Substitutions in a minibinder against a Leptospira HicB antitoxin

The target is the type II toxin-antitoxin system HicB family antitoxin from Leptospira.

Target sequence: MSHSSSIIPIHAKEFFSNNNGKILSLPVLVYRISDDEDHLIYVEVLSYGILGSGRDFQEAVDDLIETLKLYIEKVSSTPKIISVTQSSDVKIEKYKELFFKEKLNASGDNSNSKNIDELKSIDPTKLQIAI

Starting binder sequence: MKKRMKKFMIKAVEELMEKNKDDPEVLEGLNIILEKVKSGEIKDFRELRQEASRLIPGHQEFAAIKNKHQREFLDKAWKEQLQ

Folding the sequences together gives this model.
């Protein structure tokens, strides 16, 4: 009773980035901790283990965006301090579990590959989370 | 009293102090920042980054260091939940 915090996964989201015609899909896991007095929401890009945190979802996403900007700007100039490693397997497996459930509930049809091509034109400075 | 964001900020500042222990001017700026985090004058990472850009320009790797410490904490919590 007095010894463990529980991870509470909330969403498996997908962010899309378009950088000069290169589309990058970013798997993002949203979660919190049950006994957290600060009520922090964590938003983690699993490809790189980069996360944001905040008292609500929007604040966590804003923190994530600023953190991503710093990583992008600094990764080549400060390699001793900045490292990029994929998130742990346990987080990736939970993401897959949630992602399949959300895909099955939201849509059973992925027949329009043109939507993928249109996503390639997204401006990376306007990275957004699906509502 | 148990503020996880404040703890992550303190850890980030302390690690940067260790990495810059040979630079007294940077250490002085970092000590000012650390005191403001502990007192609550700096309330989140947004304010931390603003103050660091003013006091220690060019040594603002806080986001990466914060991410490392938060991730270490969270990885441990995730792993313990599996047991």
């Amino acid at each position: 009773m007095s010894h463990s915090s529980s991870i509470i996964p909330i969403h498996a989201k997908e962010f899309f980035s378009n950088n000069n015609g290169k589309i990058l899909s970013l798997p993002v896991l949203v979660y919190r901790i049950s006994d957290d007095e600060d009520h922090l929401i964590y938003v983690e890009v699993l490809s790189y283990g980069i996360l944001g945190s905040g008292r609500d979802f929007q604040e966590a996403v804003d923190d994530l965006i600023e953190t991503l900007k710093l990583y992008i700007e600094k990764v080549s100039s400060t390699p001793k301090i900045i490292s990029v490693t994929q998130s742990s397997d346990v987080k990736i497996e939970k993401y897959k579990e949630l992602f399949f459930k959300e895909k099955l509930n939201a849509s059973g049809d992925n027949s329009n590959s043109k939507n993928i091509d249109e996503l390639k034109s997204i401006d990376p400075t306007k990275l957004q989370i699906a509502i | 009293m148990k503020k996880r964001m404040k703890k992550f900020m303190i850890k980030a500042v302390e690690e940067l102090m260790e990495k810059n222990k040979d630079d007294p001017e940077v250490l002085e700026g970092l000590n000012i920042i650390l005191e403001k985090v502990k007192s609550g004058e700096i309330k989140d990472f947004r304010e931390l980054r603003q103050e660091a850009s003013r006091l220690i320009p060019g040594h603002q790797e806080f986001a990466a260091i914060k991410n490392k410490h938060q991730r270490e904490f969270l990885d441990k919590a995730w792993k313990e939940q599996l047991q």

All structures and binding outcomes described here are computed predictions, not measurements.

1. R4M+R71E is predicted to bind far worse than the starting design, which remains the parent sequence. In the parent, binder R4 forms a salt bridge with target D36, and binder R71 hydrogen-bonds to the target backbone at T85 and Q86. Neither replacement offers arginine's positive charge or hydrogen-bond donors, a plausible cause, although the candidate cannot be placed reliably on the target.

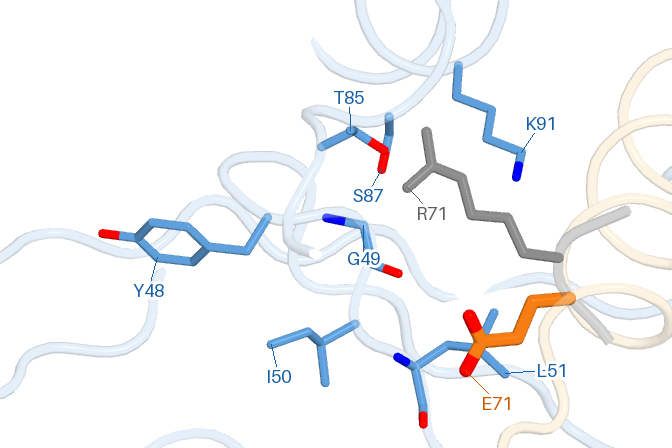
R71E, laid onto the parent's pose near target G49, T85 and K91, with the old side chain gray, the new one orange and target residues blue. Dashes in these pictures mark polar contacts in a single prediction; only those that persist from model to model count as bonds in the text.

2. K7E+Q81S is predicted to strengthen binding and becomes the parent sequence. Binder position 7 has no lasting target contact in either form. In the binder's fourth helix, S81 still rests against target I7 but lacks glutamine's hydrogen bond to that backbone. These contacts do not explain the gain.

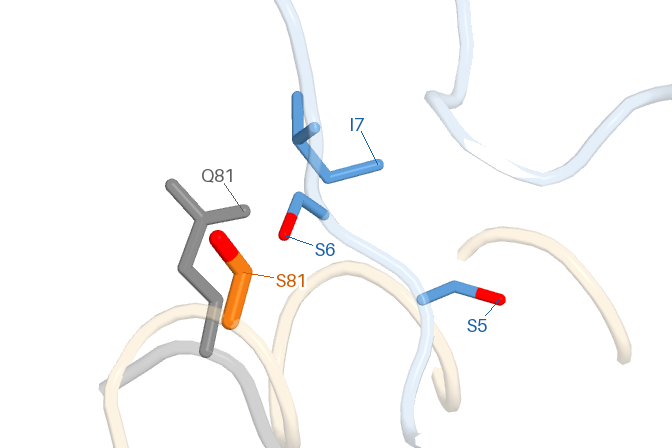
Q81S beside target S5, S6 and I7.

3. For K2M+Q60L, the predicted effect is negative. Binder residue 2 only grazes target D38 either way, while binder loop residue 60 shifts from target L70 to K74. Removing a positive charge near an acidic loop may cost something, but neither substitution is tested alone.

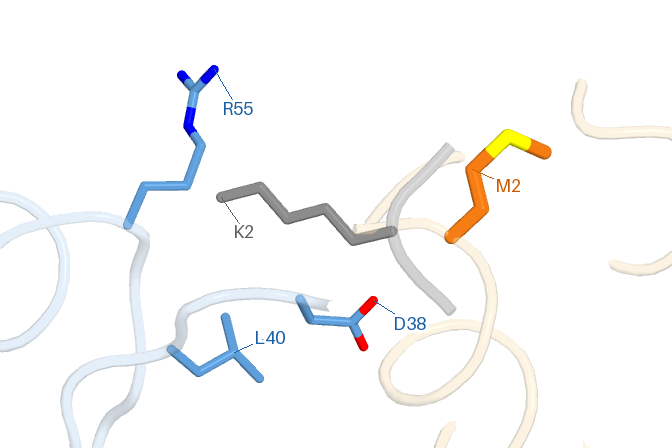
K2M near target D38, L40 and R55.

4. L74F+D75Y is much less likely to bind, by the model, and yields no dependable complex. In the parent, binder L74 nestles among target Y31, Y42 and L51, and binder D75 pairs with target K91. The aromatic replacements may crowd this region, and tyrosine also gives up the salt bridge.

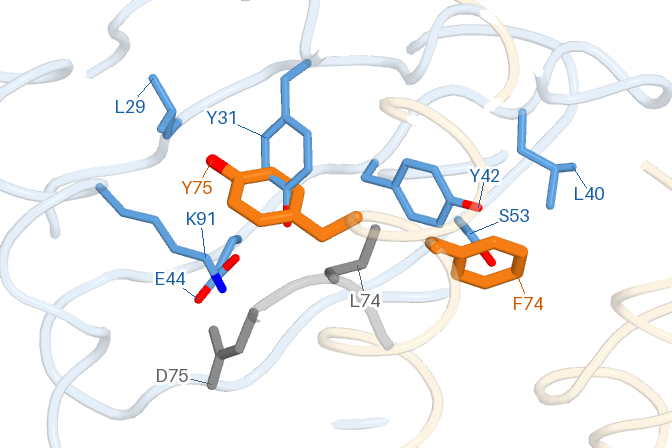
L74F+D75Y, overlaid on the parent's pose near target Y31, Y42 and K91.

5. M5L+W78Q leaves predicted binding about the same and is not retained. Binder residue 5 loses its hold on target D38 and L40. Binder W78 spans target I7, L29, Y31, V90, K91 and K94, whereas glutamine keeps only I7 and V90 and adds a hydrogen bond to the I7 backbone. That bond, or new packing by binder D44 and R46, may offset the loss.

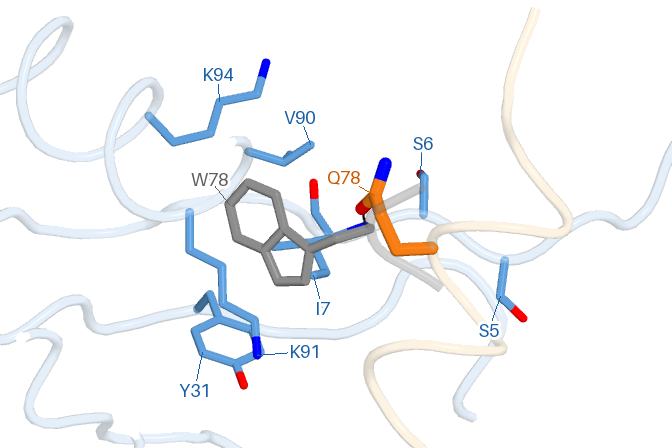
W78Q among target I7, Y31, V90 and K94.

6. K2Q+W78F is predicted to diminish binding. Binder Q2 settles against target D38, and binder F78 reaches the same residues as tryptophan. Elsewhere, the salt bridge from binder R4 to target D35 disappears, as does the contact of binder Q60 with target L70. Contacts at the substituted positions offer no clear explanation.

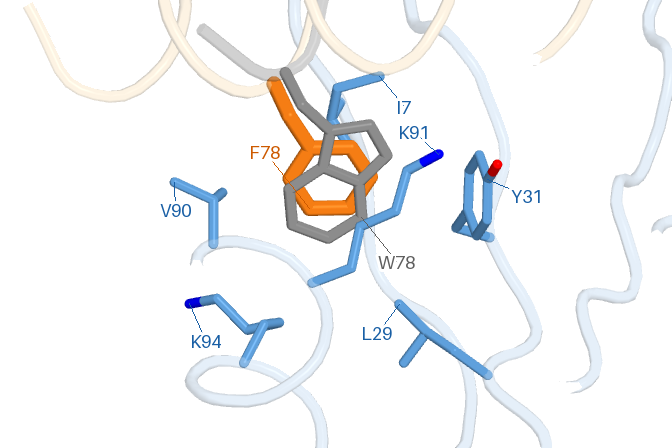
W78F among target I7, L29, Y31 and V90.

7. K2R+R71H is predicted to weaken binding. Binder R2 gains a backbone hydrogen bond with target D38 but lies near the like charge of target R55. Binder H71 hydrogen-bonds to target G49 and K91 in place of T85 and Q86. Repulsion at position 2, or a shorter, largely neutral side chain at 71, could be responsible.

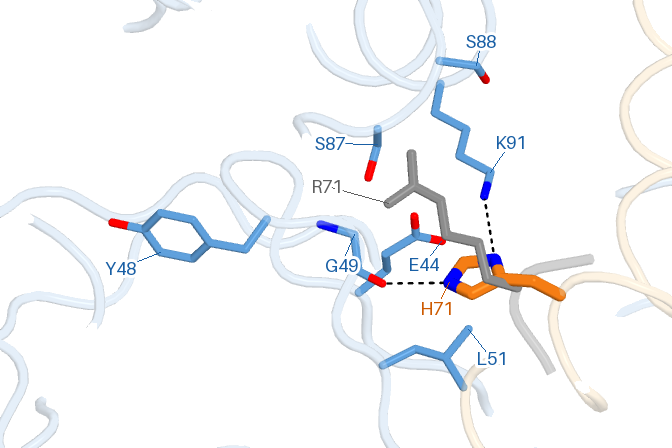
R71H near target G49, L51 and K91.

8. With A63P+D75T, predicted binding is essentially unchanged, and the parent sequence stays. Binder P63 touches target L70 as alanine does, and its place near the start of the fourth helix may make proline tolerable. Binder T75 replaces the salt bridge to target K91 with a hydrogen bond, suggesting that a neutral polar partner can suffice.

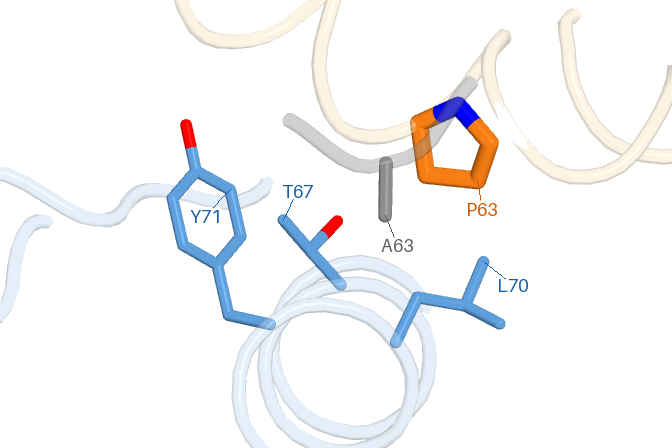
A63P beside target T67, L70 and Y71.

9. K3Y+A77F is predicted to boost binding, and both substitutions enter the parent sequence. Binder residue 3 goes from brushing target E37 and D38 to no stable contact. Where binder A77 hardly reaches target I7, phenylalanine lies against S5, I7 and I33. Covering this largely nonpolar patch probably helps, though binder K2 also gains salt bridges to target E37 and D38 as binder R4 lets go of that loop.

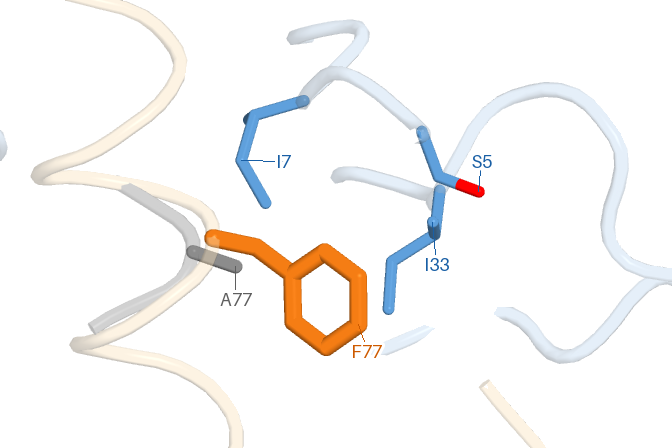
A77F with target S5, I7 and I33.

10. The predicted effect of A63M+N67Y is strongly negative. Binder residue 63 stays on target L70. Binder N67 hydrogen-bonds to the target backbone at G49 and L51, whereas tyrosine merely leans on target T67 and Y71. A compact amide can both donate to and accept from a strand's backbone, so its loss is the likelier cause.

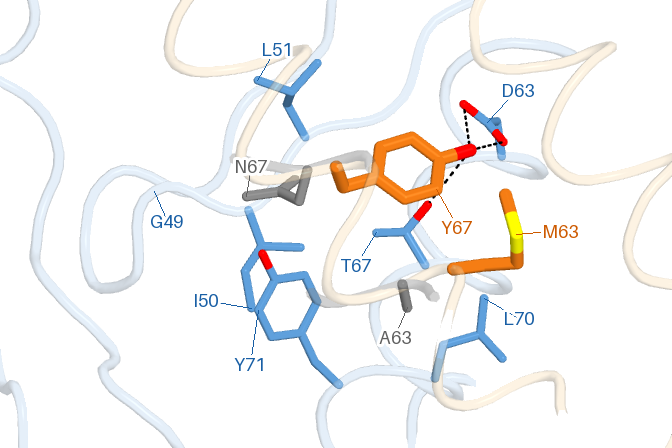
A63M+N67Y near target G49, L51, L70 and Y71.

11. R46S+F77S is predicted to bind worse. Binder R46, in the third helix, contacts target S53 and D63 and forms a salt bridge with E59, while serine holds none of these. Binder S77 only skims target I7 and I33. Lost charge pairing and lost nonpolar burial may both contribute.

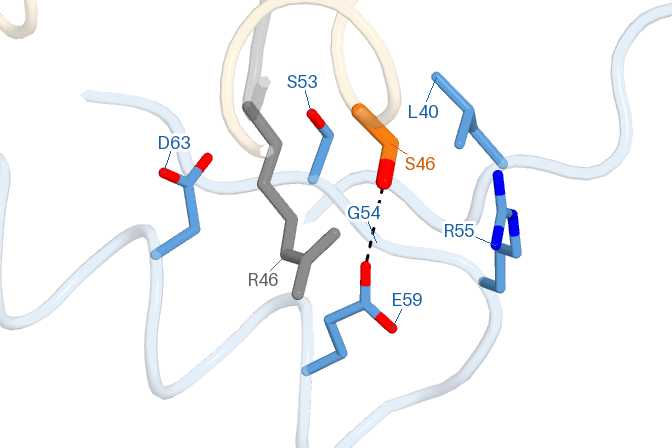
R46S near target S53, E59 and D63.

12. By the model, M1F+Q70V is far less likely to bind. Binder residue 1 contacts target I33 and D36 in both forms. Binder V70 still meets target L51 but cannot make glutamine's hydrogen bond to target S53. That loss and valine's modest helix propensity point to position 70, though M1F cannot be excluded.

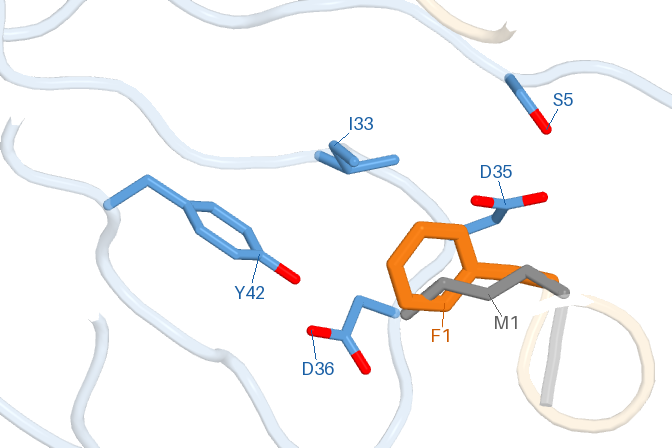
M1F near target I33, D35 and D36.

13. L74W+W78F is predicted to weaken binding greatly, leaving no trustworthy bound arrangement. In the parent, binder L74 and W78 both adjoin target Y31. W78F accompanies a smaller loss in candidate 6, whereas an aromatic at 74 accompanies a large one in candidate 4, suggesting limited room among target Y31, Y42 and L51.

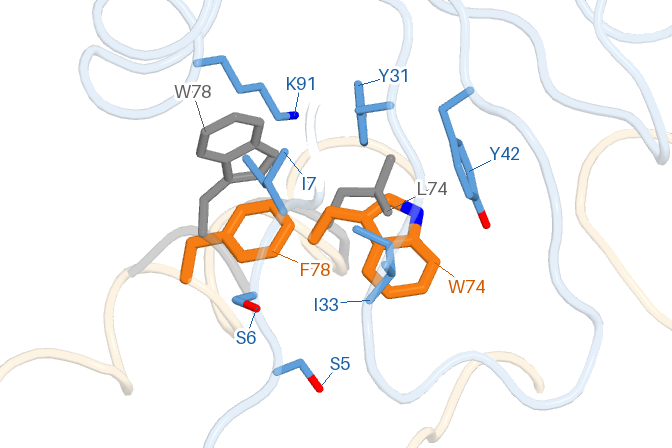
L74W+W78F, superimposed on the parent's pose near target I7, Y31 and Y42.

14. E61D+F77S is predicted to diminish binding. Binder D61 preserves the salt bridge to target K74, while binder S77 keeps target I7 but gives up S5 and I33. As in candidate 11, serine seems too small and polar for this patch, although contacts at the binder's amino terminus also rearrange.

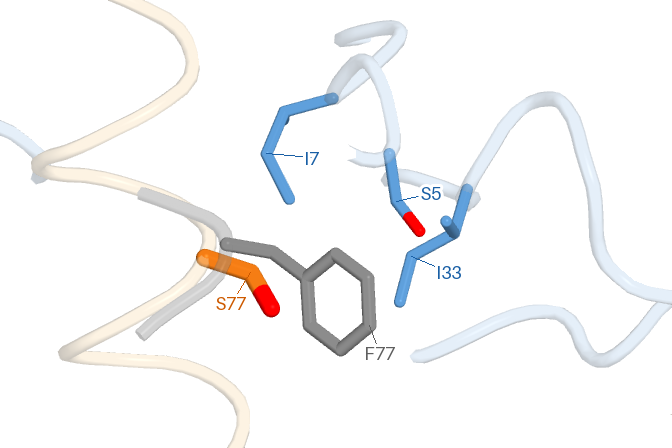
F77S with target S5, I7 and I33.

15. Q60N+A64F has a negative predicted effect. Binder residue 60 leaves target K74 and scarcely reaches L70, while binder residue 64 extends from target Y71 to K74 and I82 as well. The added packing apparently fails to offset the losses, which include binder M1's contacts with target I33 and D36.

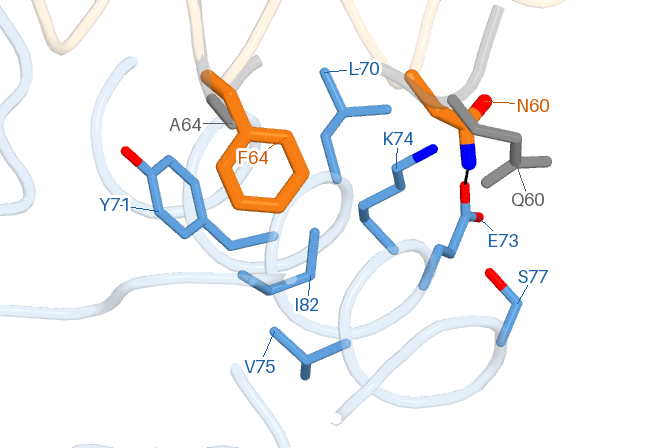
Q60N+A64F near target L70, Y71, K74 and I82.

16. R71K+F77V makes little difference to predicted binding and is not adopted. Binder K71 lies against target G49 and L51 without arginine's hydrogen bonds to T85 and Q86, so a long cationic side chain may matter more than those bonds. Binder V77 loses target S5 but still covers I7 and I33, suggesting that a ring is optional.

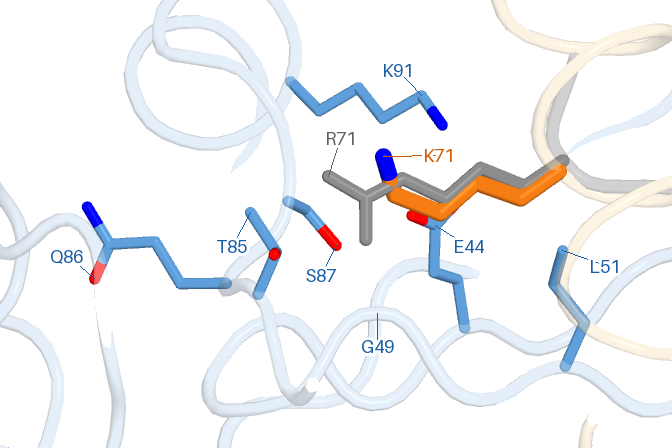
R71K near target G49, L51, T85 and Q86.

The best design is candidate 9, which carries K3Y+K7E+A77F+Q81S. It is predicted to bind far better than the starting design, with a confidently modelled interface.

Final binder sequence: MKYRMKEFMIKAVEELMEKNKDDPEVLEGLNIILEKVKSGEIKDFRELRQEASRLIPGHQEFAAIKNKHQREFLDKFWKESLQ

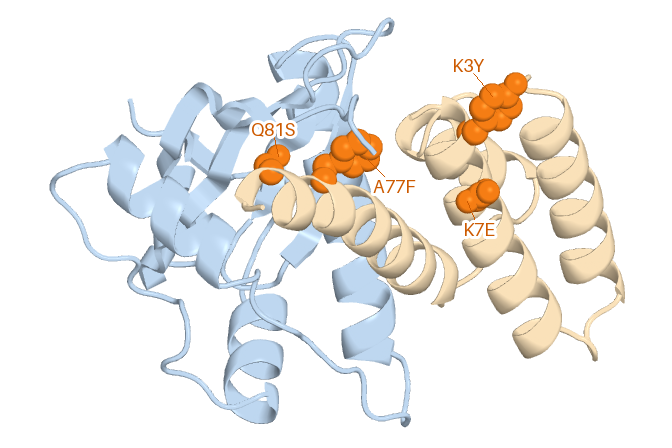
The final complex, with the target pale blue, the binder pale orange and side chains that differ from the start as orange spheres.

The predictions favor an interface carried by the binder's fourth helix, though paired substitutions make each preference an inference. Amides at binder 67 and 70 suit the target's G49 and L51 backbone and its S53. Leucine at binder 74 fits among target Y31, Y42 and L51, and phenylalanine or valine at binder 77 covers target I7 and I33. Binder 71 favors arginine or lysine, and 75 a small polar partner for target K91. Binder W78 packs broadly, yet glutamine appears tolerable there. Around this core, binder K2 and R46 meet acidic target residues, and binder E61 meets target K74.

The predictions disfavor binders with aromatics at 67 or 74, valine at 70, glutamate or histidine at 71, or serine at 77. Every candidate that replaces binder K2 or Q60 is also predicted to bind worse, so both are best kept.